# Design review: a minibinder against phosphohistidine phosphatase SixA

The target was the phosphohistidine phosphatase SixA from Planctomycetota.

Target sequence: MKLYIARHAWAGSYGDPAWPDDSERPLEPGGAERYAKLVARLAERGMAPERVASSPLVRCVQTAEVLADQTQHRPEIERLDALAPGVELDSLLEWTGRSQADAAWVGHNPDVEHLVALLIGQSGAVRFAKGAIASLLFEGPVRPGAGVLQWHVTAKVLGV

Starting binder sequence: MKTIYLVVTINGLIFMDLAVFEPDEEAYEIIKKQLERAKKAGIDTSDAKITEEVVENDSDLDDN

Co-folded model of the target and the binder:
Amino acid sequence: MKLYIARHAWAGSYGDPAWPDDSERPLEPGGAERYAKLVARLAERGMAPERVASSPLVRCVQTAEVLADQTQHRPEIERLDALAPGVELDSLLEWTGRSQADAAWVGHNPDVEHLVALLIGQSGAVRFAKGAIASLLFEGPVRPGAGVLQWHVTAKVLGV
Amino acid sequence: MKTIYLVVTINGLIFMDLAVFEPDEEAYEIIKKQLERAKKAGIDTSDAKITEEVVENDSDLDDN
């Protein structure tokens, strides 16, 4: 199976007084459209998750909605507290293991960098800029050390 | 502050970008190991290219 790990797209400035509750801080104007261009490019290369889990924070949910909408299966988003900052790994792996279908996780840095490091058994291998997506391959269950890097992208690398 | 990345690309996408203090033999062995794992998993690694990128400040990594 393929597992896609995504960091939320471009959010408004941290500390903006319009969003005193940081969990509600949304994507910045134009951020969703920019992310849609990135996702569309990856969908042309075969990115097609059938299941999408997202941190419940608004910027992650908005990112996940664009991801799902721009990919073939247009899966419904599942909000998982396990993907909120500080990741609950056992719960995240349990959710992932309920199916062998291709899946995506939408979360936060540094959590997504740590998750890739844990899954492939190598730290420092993937930079997670805002909106970045990594693709991992698994022959068996999604578990630490079992993941194989396929690719990752940023908007900058794709010229978006 | 400067960060050095060894950027590995395959078919126009980044395969990995390894953060290093310097691009020494250990860094290249890490890349080789990951490429071998990818090849065993059926990824065509024949077009893999390695370039070096120096980044002084990366504002894209500033928030959660």
């Amino acid at each position: 199976m393929k597992l896609y790990i995504a960091r939320h797209a471009w959010a408004g400035s941290y500390g903006d007084p319009a969003w005193p509750d940081d969990s509600e801080r949304p994507l910045e104007p134009g951020g969703a459209e920019r992310y849609a261009k990135l996702v569309a490019r990856l969908a042309e290369r075969g990115m097609a998750p059938e299941r999408v889990a997202s941190s419940p924070l608004v910027r992650c949910v908005q990112t996940a909605e664009v991801l799902a909408d721009q990919t073939q299966h247009r899966p419904e988003i599942e909000r998982l507290d396990a993907l909120a900052p500080g990741v609950e790994l056992d719960s995240l792996l349990e959710w992932t293991g309920r199916s062998q279908a291709d899946a995506a996780w939408v979360g936060h840095n540094p959590d997504v960098e740590h998750l890739v490091a844990l899954l492939i058994g190598q730290s420092g291998a993937v930079r997670f800029a805002k909106g970045a997506i990594a693709s991992l391959l698994f022959e068996g269950p999604v578990r630490p050390g079992a993941g194989v890097l396929q690719w990752h992208v940023t908007a900058k690398v794709l010229g978006v | 502050m400067k960060t050095i990345y060894l950027v590995v690309t395959i078919n126009g996408l980044i395969f990995m970008d390894l953060a290093v203090f310097e691009p020494d033999e250990e860094a290249y062995e890490i890349i080789k190991k990951q490429l071998e794992r990818a090849k065993k998993a059926g990824i065509d690694t024949s077009d893999a290219k390695i370039t070096e990128e120096v980044v002084e400040n990366d504002s894209d990594l500033d928030d959660n």

All structures and outcomes here were computed rather than measured, with each effect judged by comparing predicted interfaces.

## I30H

The starting design served as the first reference. I30H changed a residue in the binder's first helix that rested against target Q122. Introducing it brought a large decline in predicted binding.

The variant could not be placed on the target with confidence, so there were no new contacts to interpret. A polar imidazole ring may have been a poor substitute for the branched aliphatic side chain. The binder kept I30.

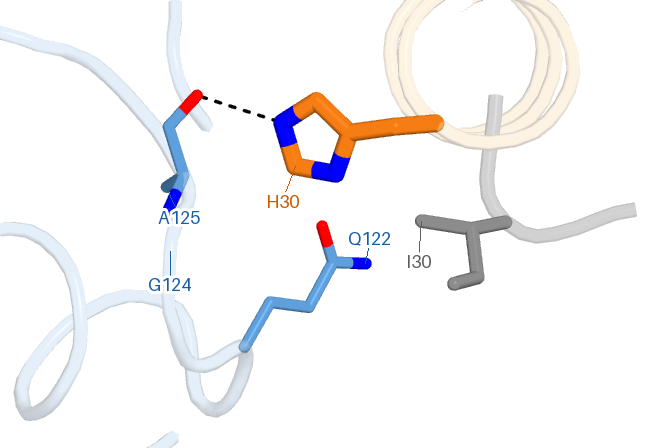
I30H beside target Q122, G124 and A125, with the old side chain in gray, the new one in orange and target residues in blue. Here and below, any dashes link polar atoms that lie close in one sampled model; the description keeps to bonds found in a majority of the models.

## I14M

I14, in the binder's second strand, formed a backbone hydrogen bond with target H152 and lay against H152 and V157. For predicted binding to the target, I14M was harmful.

Methionine preserved those contacts, so they did not explain the loss. Possibly the beta-branched isoleucine supported the strand better than a flexible side chain could. The edit was dropped.

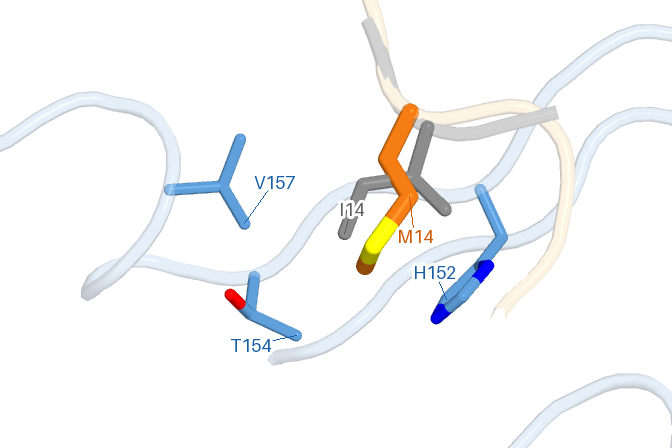
I14M with target H152, T154 and V157.

## D17F

Binder loop residue D17 lay against target R127, forming a salt bridge with it and a hydrogen bond to its backbone. It also hydrogen-bonded to target H152 and paired with the backbone of A125. Relative to the reference, D17F was predicted to make a much poorer binder.

Phenylalanine only grazed target H152. Binder Y5 lost target R127, and binder A19 lost its bond to target G124, although binder D58 gained a salt bridge to target K156. The likely cause was the loss of a polar network that a phenyl ring could not sustain. D17 stayed.

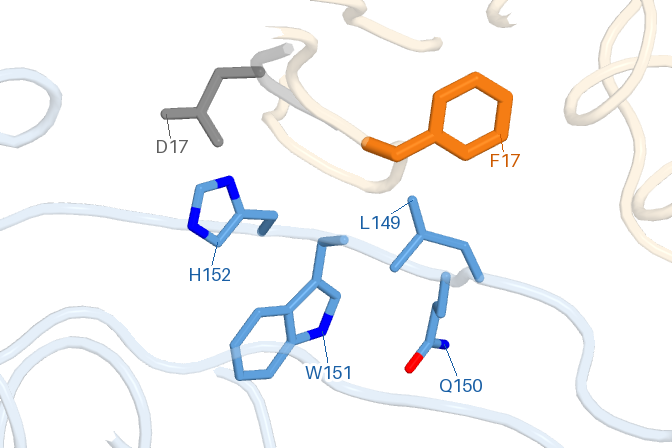
D17F with target L149, Q150, W151 and H152, the old binder superimposed on the new pose.

## F15L/N64H

Binder F15, in the second strand, contacted target L149 and Q150, while the backbone of the binder's terminal N64 bonded to target H8 and R59. The takeaway for F15L/N64H was that predicted binding deteriorated sharply.

The binder shifted, placing L15 against target L158 and H64 against target Y14, with a backbone bond to target R25. Binder Y5 and V7 reached target V157, but binder L13 left target R45 and W151. Losing the aromatic ring may have unsettled the strand, though the edits' effects could not be separated. Neither was kept.

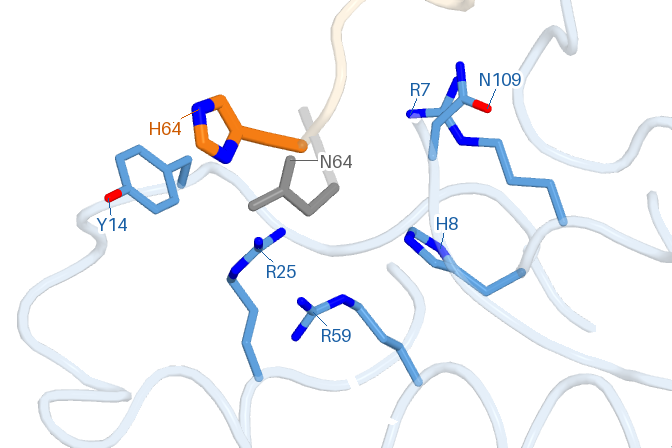
N64H with target R7, H8, Y14, R25, R59 and N109.

## A19G

A19, in a binder loop, made a backbone-to-backbone hydrogen bond with target G124. With A19G came a decline in modelled binding.

The glycine backbone bonded to target R127 instead, and binder N64 gained a backbone bond to target R25. Glycine's extra freedom may have made the loop more costly to order. The reference was unchanged.

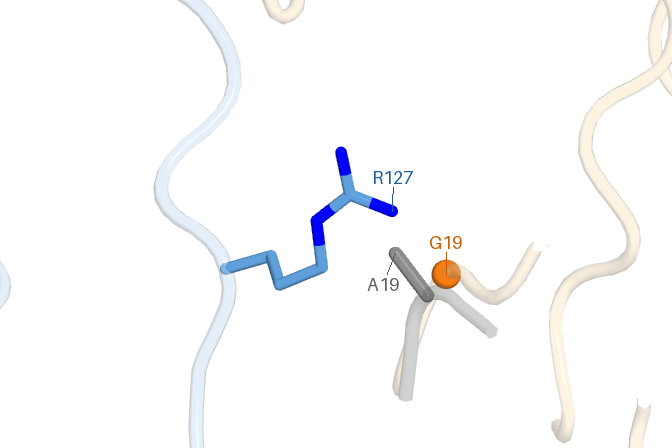
A19G with target R127, the old binder superimposed on the new pose.

## Y5M

Y5, in the binder's first strand, leaned on target R127. In the prediction, Y5M was detrimental to binding.

Methionine still touched target R127, but the backbone bond between binder A19 and target G124 disappeared. A flat tyrosine ring probably suited the arginine better than a flexible thioether did. Y5 was retained.

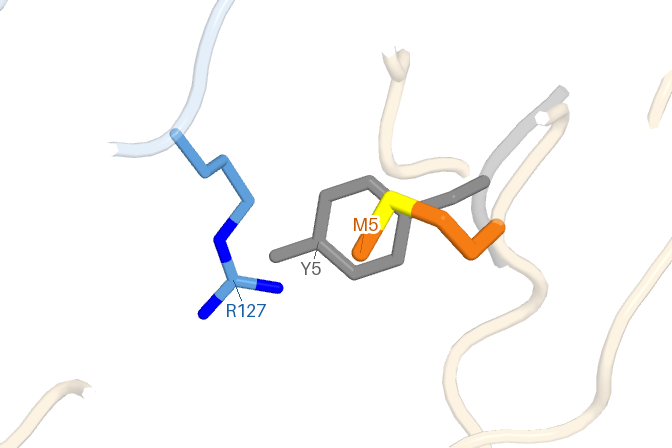
Y5M with target R127.

## L13Y/L61F

Binder L13, in the second strand, sat against target R45, W151 and V153, and L61, in the binder's tail, touched target A129. Compared with the reference, L13Y/L61F gave a roughly equivalent predicted binder.

Y13 kept only target R45, whereas F61 spread across target R127, F128 and A129. Binder Y5 moved from target R127 to T154 and V157, binder V7 also reached V157, and binder I14 lost target H152. Gains and losses may have cancelled. Neither edit was carried forward.

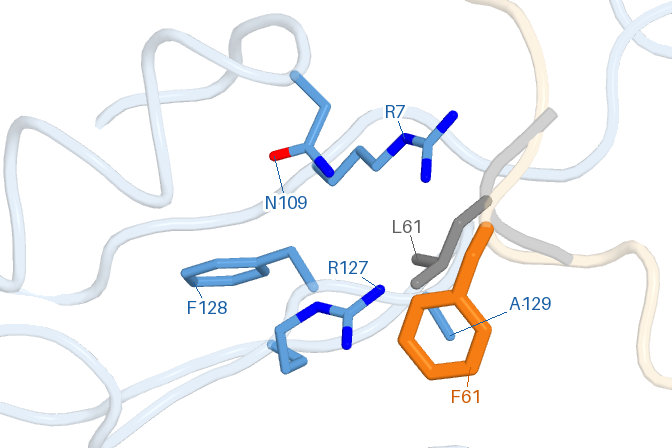
L61F with target R7, N109, R127, F128 and A129.

## V55I

V55, in the binder's third strand, made only marginal contact with target R127. The result for V55I was that computed binding held about steady.

Isoleucine found no consistent partner on the target, suggesting that an extra methyl group mattered little at this edge of the interface. V55 remained.

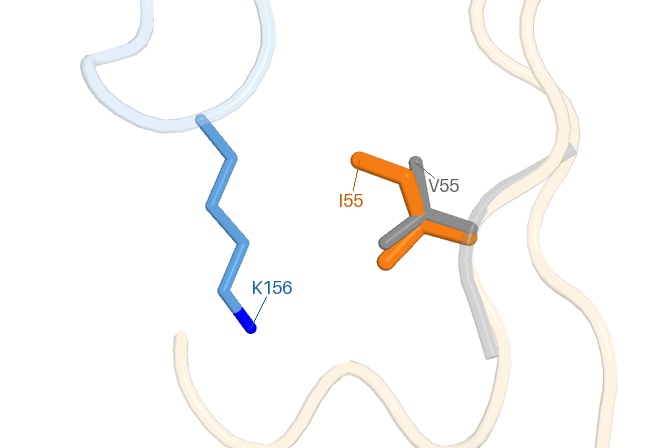
V55I with target K156, the old binder superimposed on the new pose.

## L13E/R37K

This variant replaced binder L13, which contacted target R45, W151 and V153, and R37 in the binder's first helix. That arginine touched target V148 and hydrogen-bonded to the target backbone at I120, G145 and G147. Introducing L13E/R37K produced an improvement in predicted binding.

The pose changed. E13 lay along target R45 and formed a salt bridge with it, while K37 retained only the bond to target I120. Binder Y5 exchanged target R127 for T154 and V157, binder V7 met V157 too, and binder I14 released target H152.

Charge pairing with target R45 was a plausible contributor, since similar contact changes at binder Y5, V7 and I14 had brought no gain with L13Y/L61F. Neither edit was tested alone, however. Both entered the new reference.

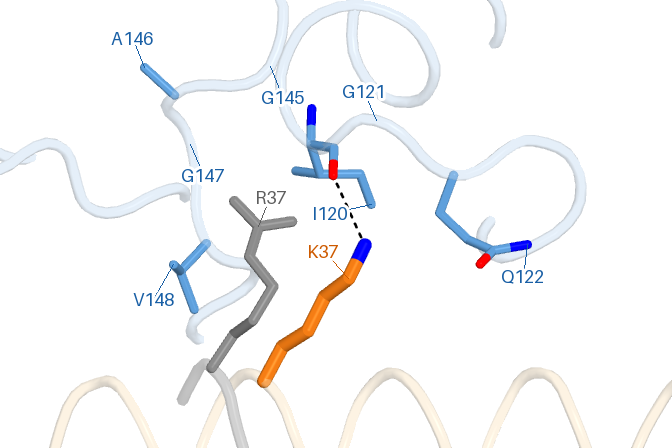
R37K with target I120, G121, Q122 and G145 through V148.

## E53L

E53, in the binder's third strand, had originally formed a salt bridge with target R127, but in the new reference it merely brushed target K156 and V157. For modelled binding, E53L was beneficial.

Leucine settled against target V157, while binder D17 stopped resting on target T154. A nonpolar side chain probably suited the valine better than a carboxylate, extending the patch formed by binder Y5 and V7. This variant became the reference.

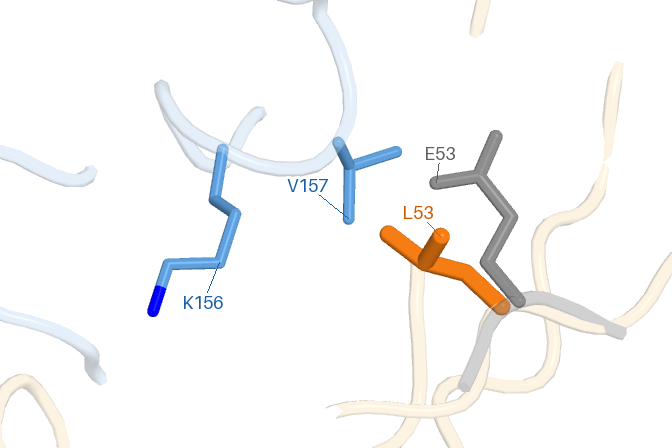
E53L with target K156 and V157.

## F15D

Binder F15 still lay against target L149 and Q150, and by this stage its backbone paired with that of target H152. Against the reference, F15D made a poorer binder in the prediction.

Aspartate kept the backbone bond but lost the side-chain packing. Binder D17 gained contacts with target H152 and T154, while the binder's tail lost contacts from D60 to target R7 and from N64 to target Y14. Backbone pairing apparently could not make up for the missing nonpolar surface, and F15 stayed.

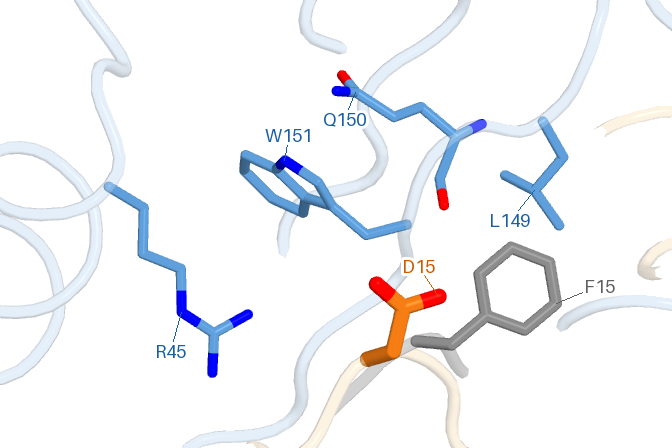
F15D with target R45, L149, Q150 and W151.

## Y5S/E13I

In the reference, binder Y5 covered target T154 and V157, and binder E13 made the salt bridge to target R45. The verdict on Y5S/E13I was that expected binding deteriorated greatly.

S5 hydrogen-bonded to target R127, and I13 touched target R45 without a complementary charge. Backbone bonds from binder I14 to target R45 and from binder D17 to target H152 were lost, despite new contacts elsewhere with target Q122, A125 and R127. Removing the ring, the charge or both could have caused the drop. Both edits were discarded.

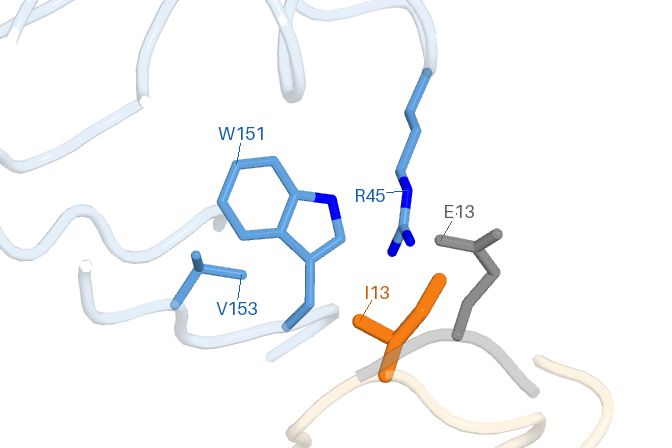
E13I with target R45, W151 and V153.

## D62E

D62, in the binder's tail, hydrogen-bonded to target R7 through its backbone. Introducing D62E gave essentially no shift in predicted binding.

Glutamate made the same bond. With the charge preserved and the contact made by the main chain, side-chain length probably mattered little. The reference kept D62.

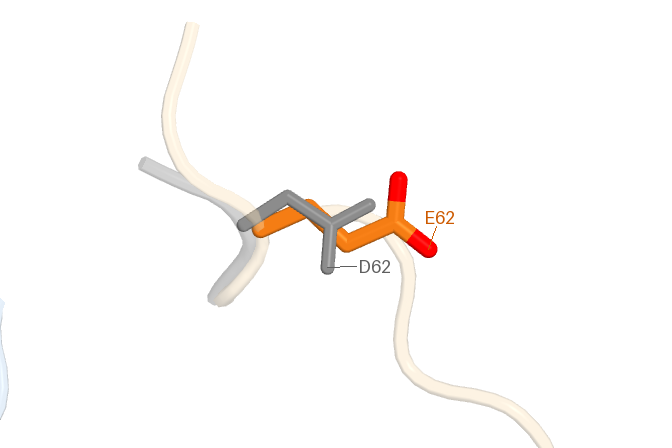
D62E, with no target residue near enough to be drawn.

## L18P

Binder loop residue L18 had only glancing contact with target G124 and A125. For computed binding to the target, L18P was helpful.

Proline touched those residues just as lightly, but its neighbors adjusted. Binder M16 gained target A125, while binder D17 reached target V153 and bonded to H152 through its side chain in place of its backbone. Proline may have restricted the loop to a shape that presented these neighbors well. The edit was carried into the reference.

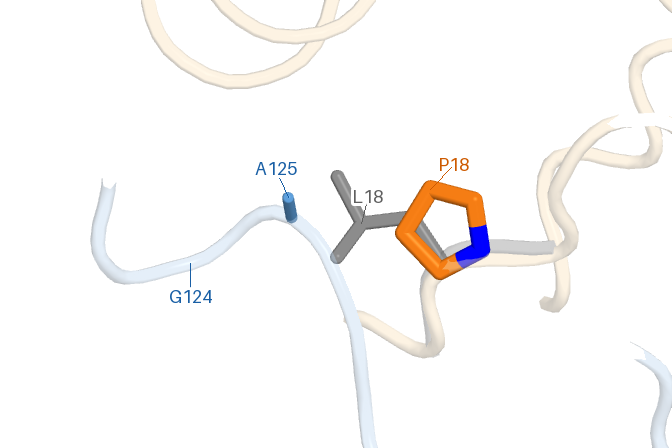
L18P with target G124 and A125.

## Y5F

Y5F removed only the hydroxyl from binder Y5, which rested on target T154 and V157. Relative to the reference, it made a far poorer predicted binder.

Phenylalanine kept target V157 but lost T154. Packing also disappeared between binder E13 and target R45 and between binder D17 and target V153, though new contacts formed with target H152 and K156. The hydroxyl may have helped seat the ring beside the polar threonine, but no hydrogen bond from it was identified, so the size of the loss was not fully explained. Y5 was kept.

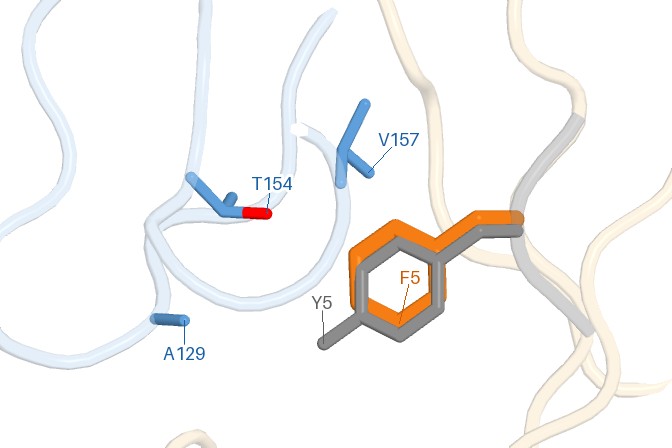
Y5F with target A129, T154 and V157.

## P18Y

P18Y replaced the binder proline that skimmed target G124 and A125. The takeaway was that modelled binding deteriorated.

Tyrosine made more direct contact, bonding to the backbone of target G124 and lying against V126 and R127. However, binder M16 lost target A125, binder D17 returned to backbone bonding with target H152, and binder E13 lost its packing against target R45. As with L18P, loop shape seemed to matter more than this residue's own contacts. P18 remained.

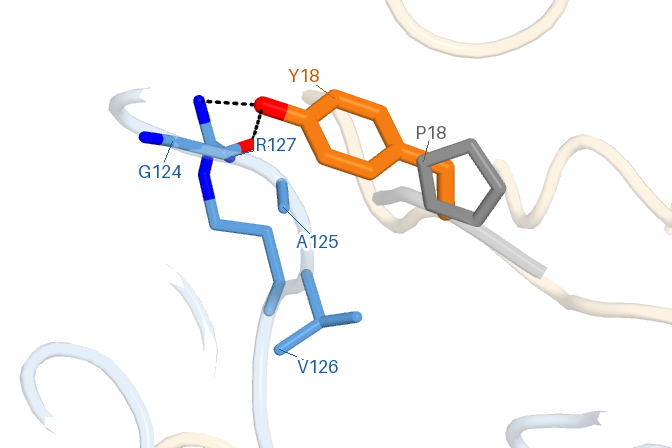
P18Y with target G124, A125, V126 and R127.

## The final design: L13E/L18P/R37K/E53L

The best design was the reference established by L18P. Its interface was modelled with confidence, and its predicted binding was far better than that of the starting design.

Final binder sequence: MKTIYLVVTINGEIFMDPAVFEPDEEAYEIIKKQLEKAKKAGIDTSDAKITELVVENDSDLDDN

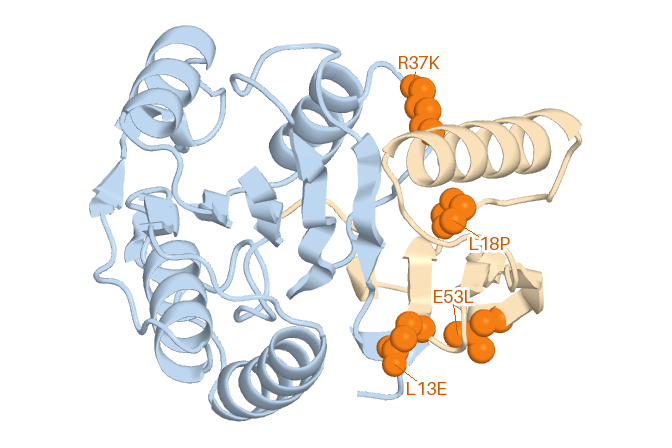
The whole final complex, with the target in pale blue, the binder in pale orange and the side chains changed by L13E/L18P/R37K/E53L as orange spheres.

## What the predictions favored

The predictions favored a binder strand paired with the target backbone at H152 and supported by nonpolar side chains. These were a branched I14 against target V153, V157 and L158, and an aromatic F15 against target L149 and Q150. Binder Y5, V7 and L53 gathered around target V157, where leucine was preferred to glutamate at position 53 and no tested replacement matched tyrosine at position 5.

Among polar binder residues, D17 was favored, ending with hydrogen bonds to target H152 and T154. An acidic E13 opposite target R45 was supported too, but only in combination with K37. The binder also did best with proline at 18, alanine at 19 and isoleucine at 30, the last facing target Q122, G124 and A125. Conservative edits at binder positions 55 and 62 made little difference.

The predictions argued against removing the ring or hydroxyl of binder Y5, replacing D17 with a bulky hydrophobe, putting polar residues at 15 or 30, or adding flexibility at 14 or 19. They also disfavored trading P18 for a larger side chain that gained contacts of its own while disturbing those of its neighbors.